Biochemist: The target is a histidine kinase from Bacteroidota, possibly just one domain of it: MNKNGEIIIIEDDADDQFILEEAFEVLGYSNARRYFPDGEVALEYLHSTDKLPFLILSDINLPRLSGFELREKLNNDAELKLKCIPYLYFTTALNHKVVIDAYSTSAQGFFVKPNNFDELRDTLRVIMDYWTKCAAPNNF

The starting binder is this nanobody: DVQLQESGGGLVQAGGSLRLSCAASGSLLSGFIVGWWRQAPGKEREFVARISALGRIALADSVKGRFTISIDSAENTLALQMNRLKPEDTAVYYCFARNFRHYWGQGTQVTVSS

Computed backbone of the complex, before any changes:
Amino acid sequence: MNKNGEIIIIEDDADDQFILEEAFEVLGYSNARRYFPDGEVALEYLHSTDKLPFLILSDINLPRLSGFELREKLNNDAELKLKCIPYLYFTTALNHKVVIDAYSTSAQGFFVKPNNFDELRDTLRVIMDYWTKCAAPNNF
Amino acid sequence: DVQLQESGGGLVQAGGSLRLSCAASGSLLSGFIVGWWRQAPGKEREFVARISALGRIALADSVKGRFTISIDSAENTLALQMNRLKPEDTAVYYCFARNFRHYWGQGTQVTVSS
Repeated sequence: MNKNGEIIIIEDDADDQFILEEAFEVLGYSNARRYFPDGEVALEYLHSTDKLPFLILSDINLPRLSGFELREKLNNDAELKLKCIPYLYFTTALNHKVVIDAYSTSAQGFFVKPNNFDELRDTLRVIMDYWTKCAAPNNF
Repeated sequence: DVQLQESGGGLVQAGGSLRLSCAASGSLLSGFIVGWWRQAPGKEREFVARISALGRIALADSVKGRFTISIDSAENTLALQMNRLKPEDTAVYYCFARNFRHYWGQGTQVTVSS
């Protein structure tokens, strides 16, 4: 994990991308945000980039390739798996089965999109602070 | 969640002014992107104005210089001041608030006669 690396955000709704960007602006982290509208475009970027992302924040309900399907492709890709990029779900859908399914498949975090901006900012701060302090393969 | 109720619509002659108001209950507007959309007969809803969560204002090109958007945090209301109205401004005006969920008012009719 590269502490100064990009935050990869996979979110198909342009207004949701805008809300996320405003929250990151308030928080003041130097990490660049890179937004993708679907999992296939994100996967192509991850294969082609020479940069090491800080983490991936993905919605589950995405066009063409769901957040769960993207996670599976990353886990099954020998090259991308070795990059050890934290993969977190960030989604509006909350039900007990979806949460169990995410953690049963080794999710590194499952977060429900908050109802207001202050809660969003606080949630993103927790995510950023946790992974910034983590000992990770790329952070030695 | 938040409930939104518009007021201030009506009939006005071209060149006139109206002030729309949107009262919010259930939550404070300060935590949302808030604004106005409008829908003319036979057309799709179109963006009019918004204030982002950080207070950034955006206006549609067709209303720049004529419309002003503001929040009254003490009264928890959103306002749209509409000046130099044109017949093309005739529409139902909808207040909206959003974060990852969308909340809409019921709409208020604005009719601008030539």

Structural biologist: All the structures and binding outcomes here are computed predictions, not measurements.

Biochemist: Numbering sequentially along each chain, can the binder replacement Leu54Phe be regarded as beneficial?

Structural biologist: No, it is predicted to be highly detrimental. Leu54, in CDR2, rests against the target's helical residues Glu22, Val26 and Phe117. With phenylalanine, the binder cannot be placed reliably, so it is only an inference that the ring fits poorly.

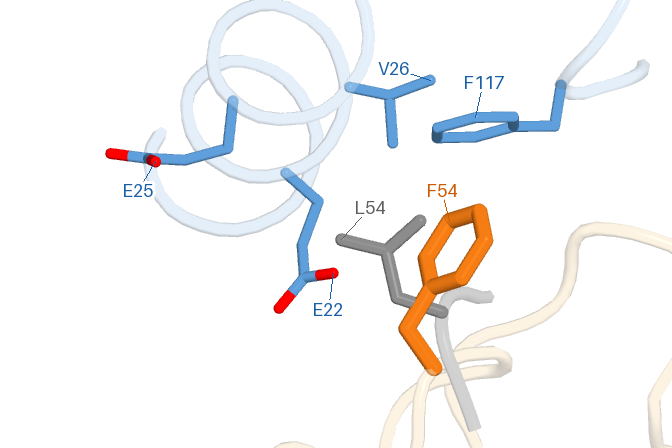
Leu54Phe is shown with the old side chain gray, the new one orange, and target Glu22, Glu25, Val26 and Phe117 blue. Only one of the repeated predictions is pictured each time, with dashes for its possible hydrogen bonds; a bond that most other predictions lack is treated as absent in the text.

Biochemist: What happens to affinity with Leu54Tyr instead?

Structural biologist: Predicted affinity falls sharply. Again there is no trustworthy arrangement to compare with leucine's contacts. Adding a hydroxyl does not appear to rescue the ring, and Leu54 stays.

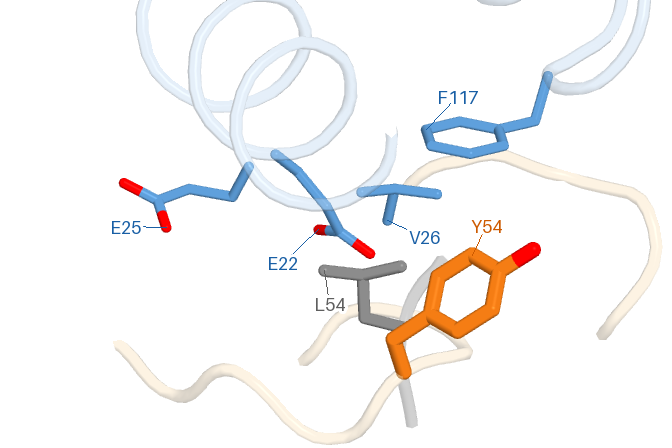
Leu54Tyr is shown with target Glu22, Glu25, Val26 and Phe117.

Biochemist: Does Gly31Trp, in CDR1, render the binder less effective?

Structural biologist: No, it is predicted to be about equally effective, and is not kept. Glycine's backbone hydrogen-bonds to that of target Phe117, whereas tryptophan finds no consistent partner. Binder Ser30 takes over that bond and Phe32 reaches target Ile19 and Asn116, which may compensate.

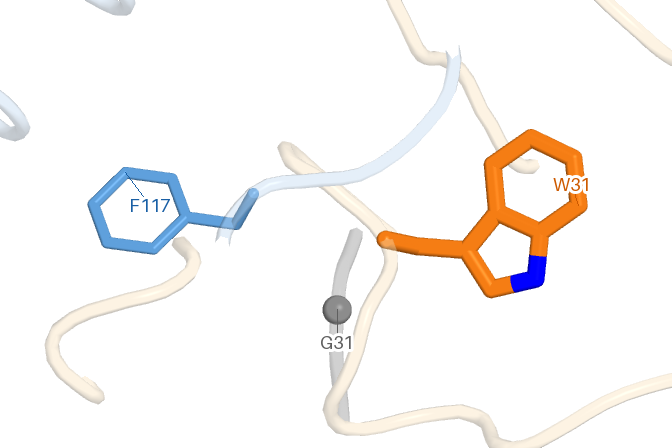
Gly31Trp is shown with target Phe117.

Biochemist: Does Ile33Gly compromise binding relative to the best design so far, still the starting one?

Structural biologist: Yes, it severely compromises predicted binding. Ile33, in CDR1, lies against Phe18 and Ile19 on a target helix, and glycine has no side chain to cover them. Binder Phe32 picks up contacts nearby, but apparently cannot make up for the lost hydrophobic packing.

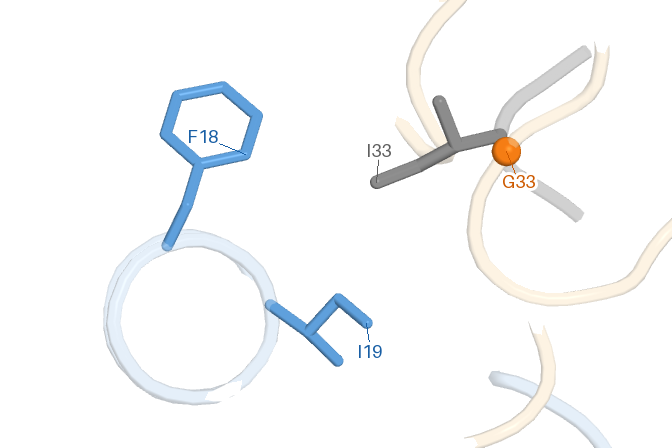
Ile33Gly is shown with target Phe18 and Ile19.

Biochemist: Is Asn99Thr, in CDR3, harmful or helpful to the complex?

Structural biologist: Helpful, by the prediction, and it is carried forward. Like asparagine, threonine touches target Asn115 and hydrogen-bonds to its backbone, but it also meets target Asn116. Its compact, branched side chain may sit more snugly against this loop.

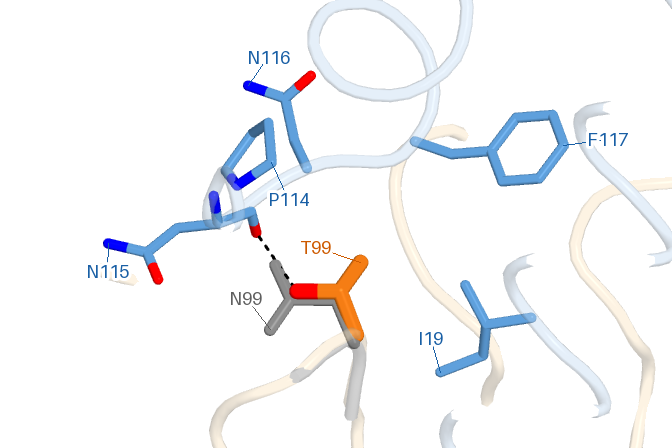
Asn99Thr is shown with target Ile19, Pro114, Asn115, Asn116 and Phe117.

Biochemist: Assume Leu54His is added to that design. Is binding predicted to drop?

Structural biologist: Yes, it is predicted to drop steeply. Histidine keeps leucine's contacts with target Val26 and Phe117 but loses Glu22, and the backbone of binder Ala53 loses its hydrogen bond to that glutamate. New salt bridges form elsewhere, yet the ring seems to unseat CDR2.

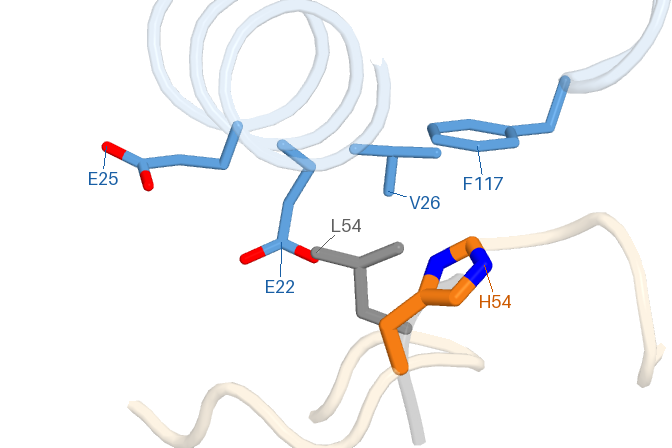
Leu54His is shown with target Glu22, Glu25, Val26 and Phe117.

Biochemist: Can Phe32Ala, in CDR1, be regarded as beneficial for engaging the target?

Structural biologist: Yes, it is predicted to be beneficial, and it joins Asn99Thr. Phenylalanine only grazes target Asn115, while alanine settles against target Ile19, so a small side chain may fit more easily. The contacts explain this only partly, since binder Gly31 and Thr99 lose hydrogen bonds to the target backbone, and Leu54 trades target Phe117 for Glu25.

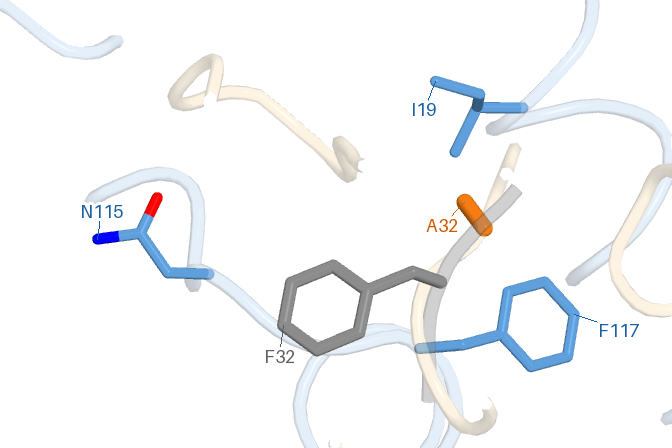
Phe32Ala is shown with target Ile19, Asn115 and Phe117.

Biochemist: What happens to affinity when Thr99Asn/Phe100Leu is introduced into CDR3?

Structural biologist: Predicted affinity falls a long way, and no dependable binding geometry emerges. Beforehand, Thr99 touches target Asn115 and Asn116, and Phe100 nestles among target Asp16, Ile19, Leu20, Phe90, Lys113, Pro114 and Leu120. The pair undoes an earlier gain and removes a ring from a largely hydrophobic pocket, so neither replacement can be blamed alone.

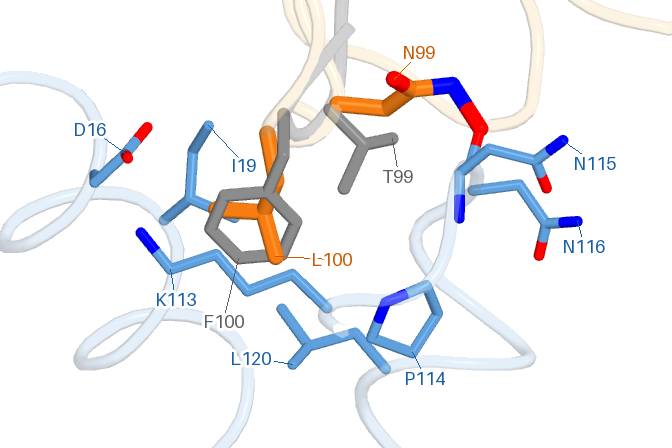
Thr99Asn/Phe100Leu is shown with target Asp16, Ile19, Lys113, Pro114, Asn115, Asn116 and Leu120.

Biochemist: Does Ser30Asn/Gly31Leu, in CDR1, make the binder less effective?

Structural biologist: No, it is predicted to be more effective, and this becomes the best design so far. Asn30 keeps the backbone hydrogen bond that serine makes with target Phe117. It also leans on target Asp118 and hydrogen-bonds to Asn116 and the Asp118 backbone. Leu31 merely brushes target Asn115 and Phe117, little more than glycine does. That points toward Asn30, but neither replacement is seen alone.

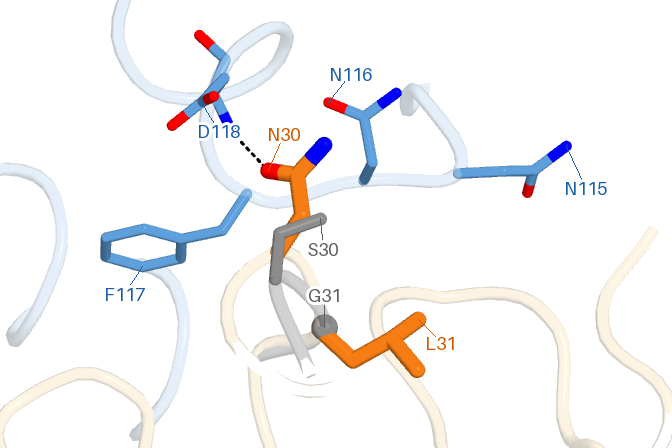
Ser30Asn/Gly31Leu is shown with target Asn115, Asn116, Phe117 and Asp118.

Biochemist: Does Ala32Ile compromise binding relative to that design?

Structural biologist: Yes, modelled binding is far weaker. Isoleucine retains alanine's contact with target Ile19 and adds Phe117, while binder Arg98 loses touch with Ile19. Since alanine also outperforms phenylalanine, I infer that there is little room for bulk here.

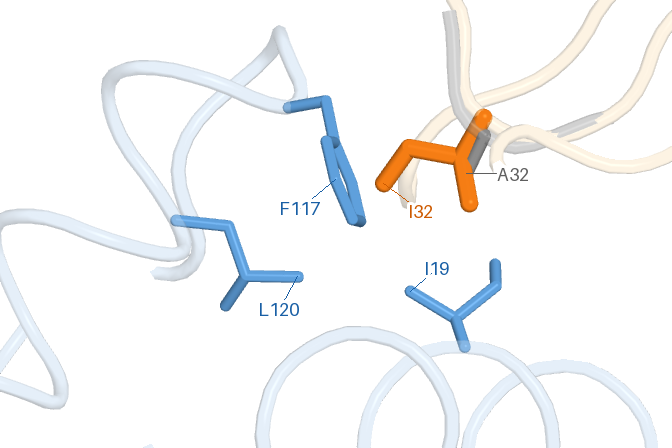
Ala32Ile is shown with target Ile19, Phe117 and Leu120.

Biochemist: Is Ser52Asn, in CDR2, harmful or helpful?

Structural biologist: It is predicted to be very harmful. Both residues hydrogen-bond to target Glu22, but asparagine gives up serine's contact with target Phe18 and presses on Glu22 instead. Binder Asn30 also loses its hydrogen bonds to target Asn116 and Asp118, suggesting that the longer side chain shifts the binder.

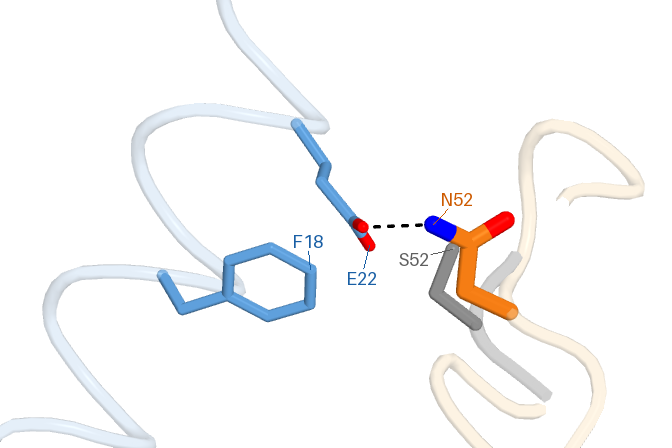
Ser52Asn is shown with target Phe18 and Glu22.

Biochemist: Suppose Phe100Ile is introduced. Is binding predicted to drop?

Structural biologist: Yes, a large drop is predicted. Of phenylalanine's target partners, isoleucine keeps only Lys113, abandoning Asp16, Ile19, Phe90, Pro114 and Leu120. CDR3 forms new hydrogen bonds with target Asn115, while binder Asn30 loses those to Asn116 and Asp118. The shorter, branched side chain probably cannot reach into the pocket.

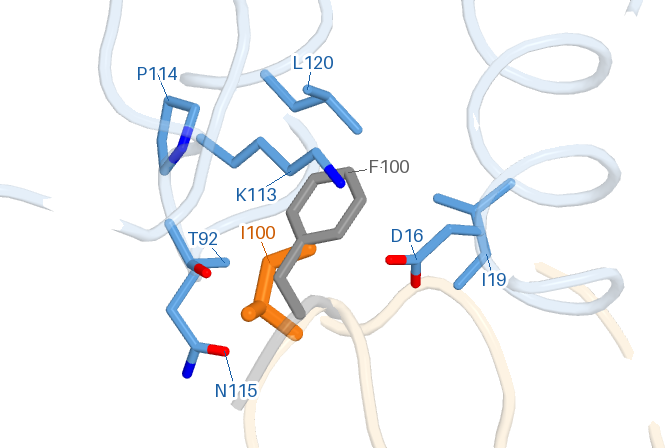
Phe100Ile is shown with target Asp16, Ile19, Thr92, Lys113, Pro114, Asn115 and Leu120.

Biochemist: Can Leu54Glu be regarded as beneficial?

Structural biologist: No, it is predicted to be detrimental. Glutamate still touches target Glu22 and Val26 but loses Glu25, and the backbone hydrogen bonds from binder positions 53 and 54 to Glu22 disappear. A negative charge is plausibly repelled by this acidic helix face.

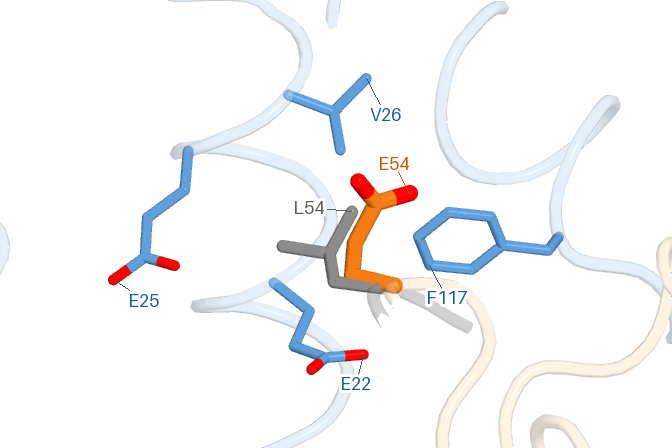
Leu54Glu is shown with target Glu22, Glu25, Val26 and Phe117.

Biochemist: What happens to affinity with Arg98Tyr, in CDR3?

Structural biologist: Predicted affinity holds roughly steady, so Arg98 stays. Arginine forms salt bridges with target Asp15 and Asp16 and touches Ile19. Tyrosine engages the same residues, lying against Asp15 and Ile19 and hydrogen-bonding to Asp16. Binder Arg50 gains a salt bridge to target Asp15, perhaps offsetting the lost charge.

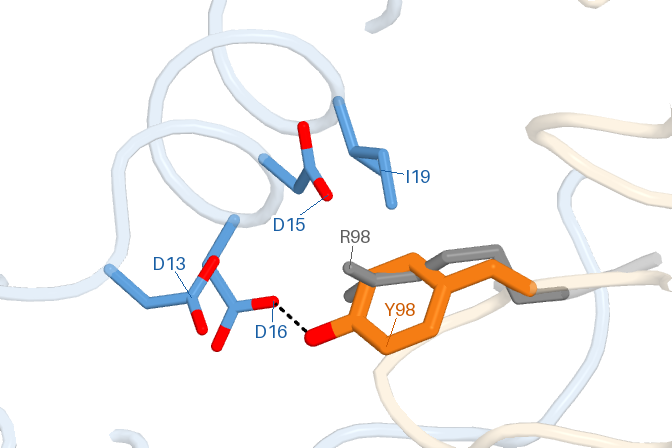
Arg98Tyr is shown with target Asp13, Asp15, Asp16 and Ile19.

Biochemist: Does Phe100Asn render the binder less effective?

Structural biologist: Yes, far less effective in the prediction. Asparagine stays by the target loop at Lys113, Pro114 and Asn115, hydrogen-bonding to the Lys113 backbone. Phenylalanine's contacts with target Ile19, Phe90 and Leu120 vanish, and a polar bond seems a poor exchange for that hydrophobic burial.

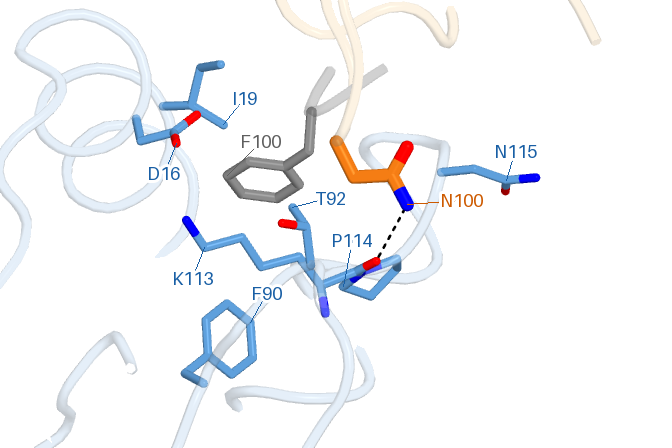
Phe100Asn is shown with target Asp16, Ile19, Phe90, Thr92, Lys113, Pro114 and Asn115.

Biochemist: Does Phe100Leu/Arg101Tyr compromise binding relative to the best design so far?

Structural biologist: Yes, computed binding suffers greatly. Leucine keeps most of phenylalanine's target partners, losing Pro114. Arg101 touches only target Asn115, whereas tyrosine also reaches Thr92, Lys113 and Pro114 and hydrogen-bonds to the Lys113 backbone. These contacts do not explain the decline. Leucine may fill the pocket less well, but its effect cannot be separated from tyrosine's.

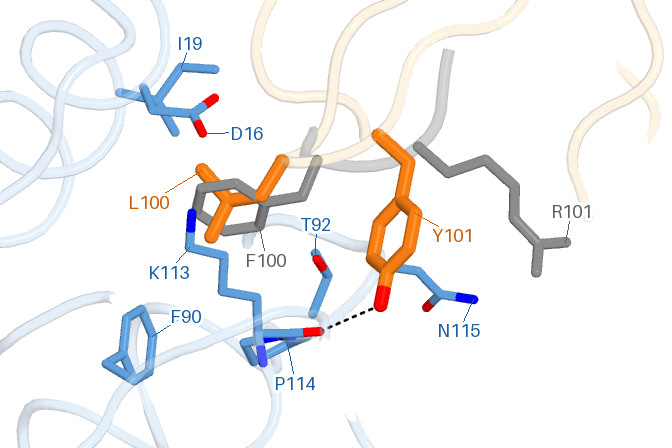
Phe100Leu/Arg101Tyr is shown with target Asp16, Ile19, Phe90, Thr92, Lys113, Pro114 and Asn115.

Biochemist: Assume Phe100Trp is introduced. Is binding expected to drop?

Structural biologist: Yes, it is expected to drop, though less than with the other replacements here. Tryptophan still reaches target Ile19 and Leu120, adds Leu20 and Thr92, and hydrogen-bonds to the Pro114 backbone, but loses Phe90. Binder Asn30 also loses its hydrogen bonds to target Asn116 and Asp118. The larger ring may fit only by displacing other parts of the interface.

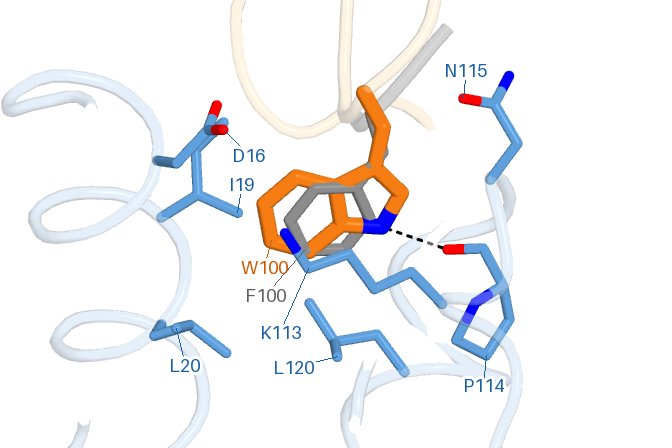
Phe100Trp is shown with target Asp16, Ile19, Leu20, Lys113, Pro114, Asn115 and Leu120.

Biochemist: Which design is best overall?

Structural biologist: The one carrying Ser30Asn/Gly31Leu/Phe32Ala/Asn99Thr. It is predicted to bind far better than the starting nanobody, and its interface is modelled with confidence. Its sequence is: DVQLQESGGGLVQAGGSLRLSCAASGSLLNLAIVGWWRQAPGKEREFVARISALGRIALADSVKGRFTISIDSAENTLALQMNRLKPEDTAVYYCFARTFRHYWGQGTQVTVSS

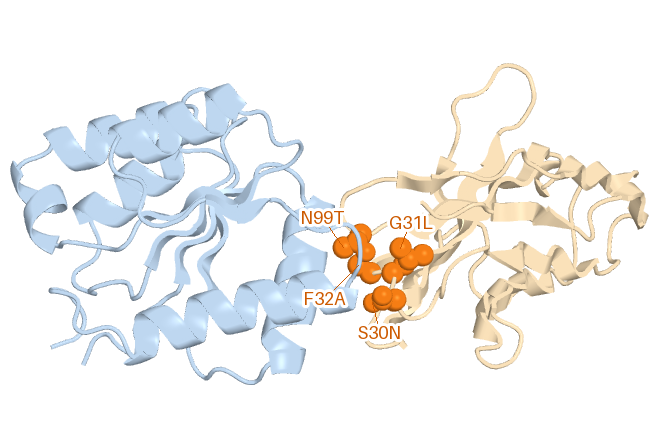
The whole final complex is shown with the target pale blue, the binder pale orange, and the side chains that differ from the start as orange spheres.

Biochemist: So what does this target want from a binder?

Structural biologist: The predictions favor closely fitted hydrophobic contacts with polar partners around them. In CDR3, they favor Phe100 in the pocket lined by target Ile19, Phe90, Pro114 and Leu120, and Thr99 against target Asn115 and Asn116. Either arginine or tyrosine at binder position 98 serves target Asp15 and Asp16.

In CDR1, they favor hydrophobic Ile33 over target Phe18 and Ile19, with a small Ala32 beside it. Asn30 and Leu31 are favored as a pair, with the asparagine hydrogen-bonding along target Asn116 to Asp118. In CDR2, they favor small, polar Ser52 at target Glu22 and aliphatic Leu54 against target Val26. Binder Arg56 forms salt bridges with target Glu22 and Glu25, though no replacement tests its importance.

On the binder, the predictions argue against rings or a negative charge at 54, extra bulk at 32 or 52, glycine at 33, and anything smaller, more polar or larger in place of Phe100. Added contacts alone do not ensure better predicted binding, especially when they come at the expense of contacts in another loop.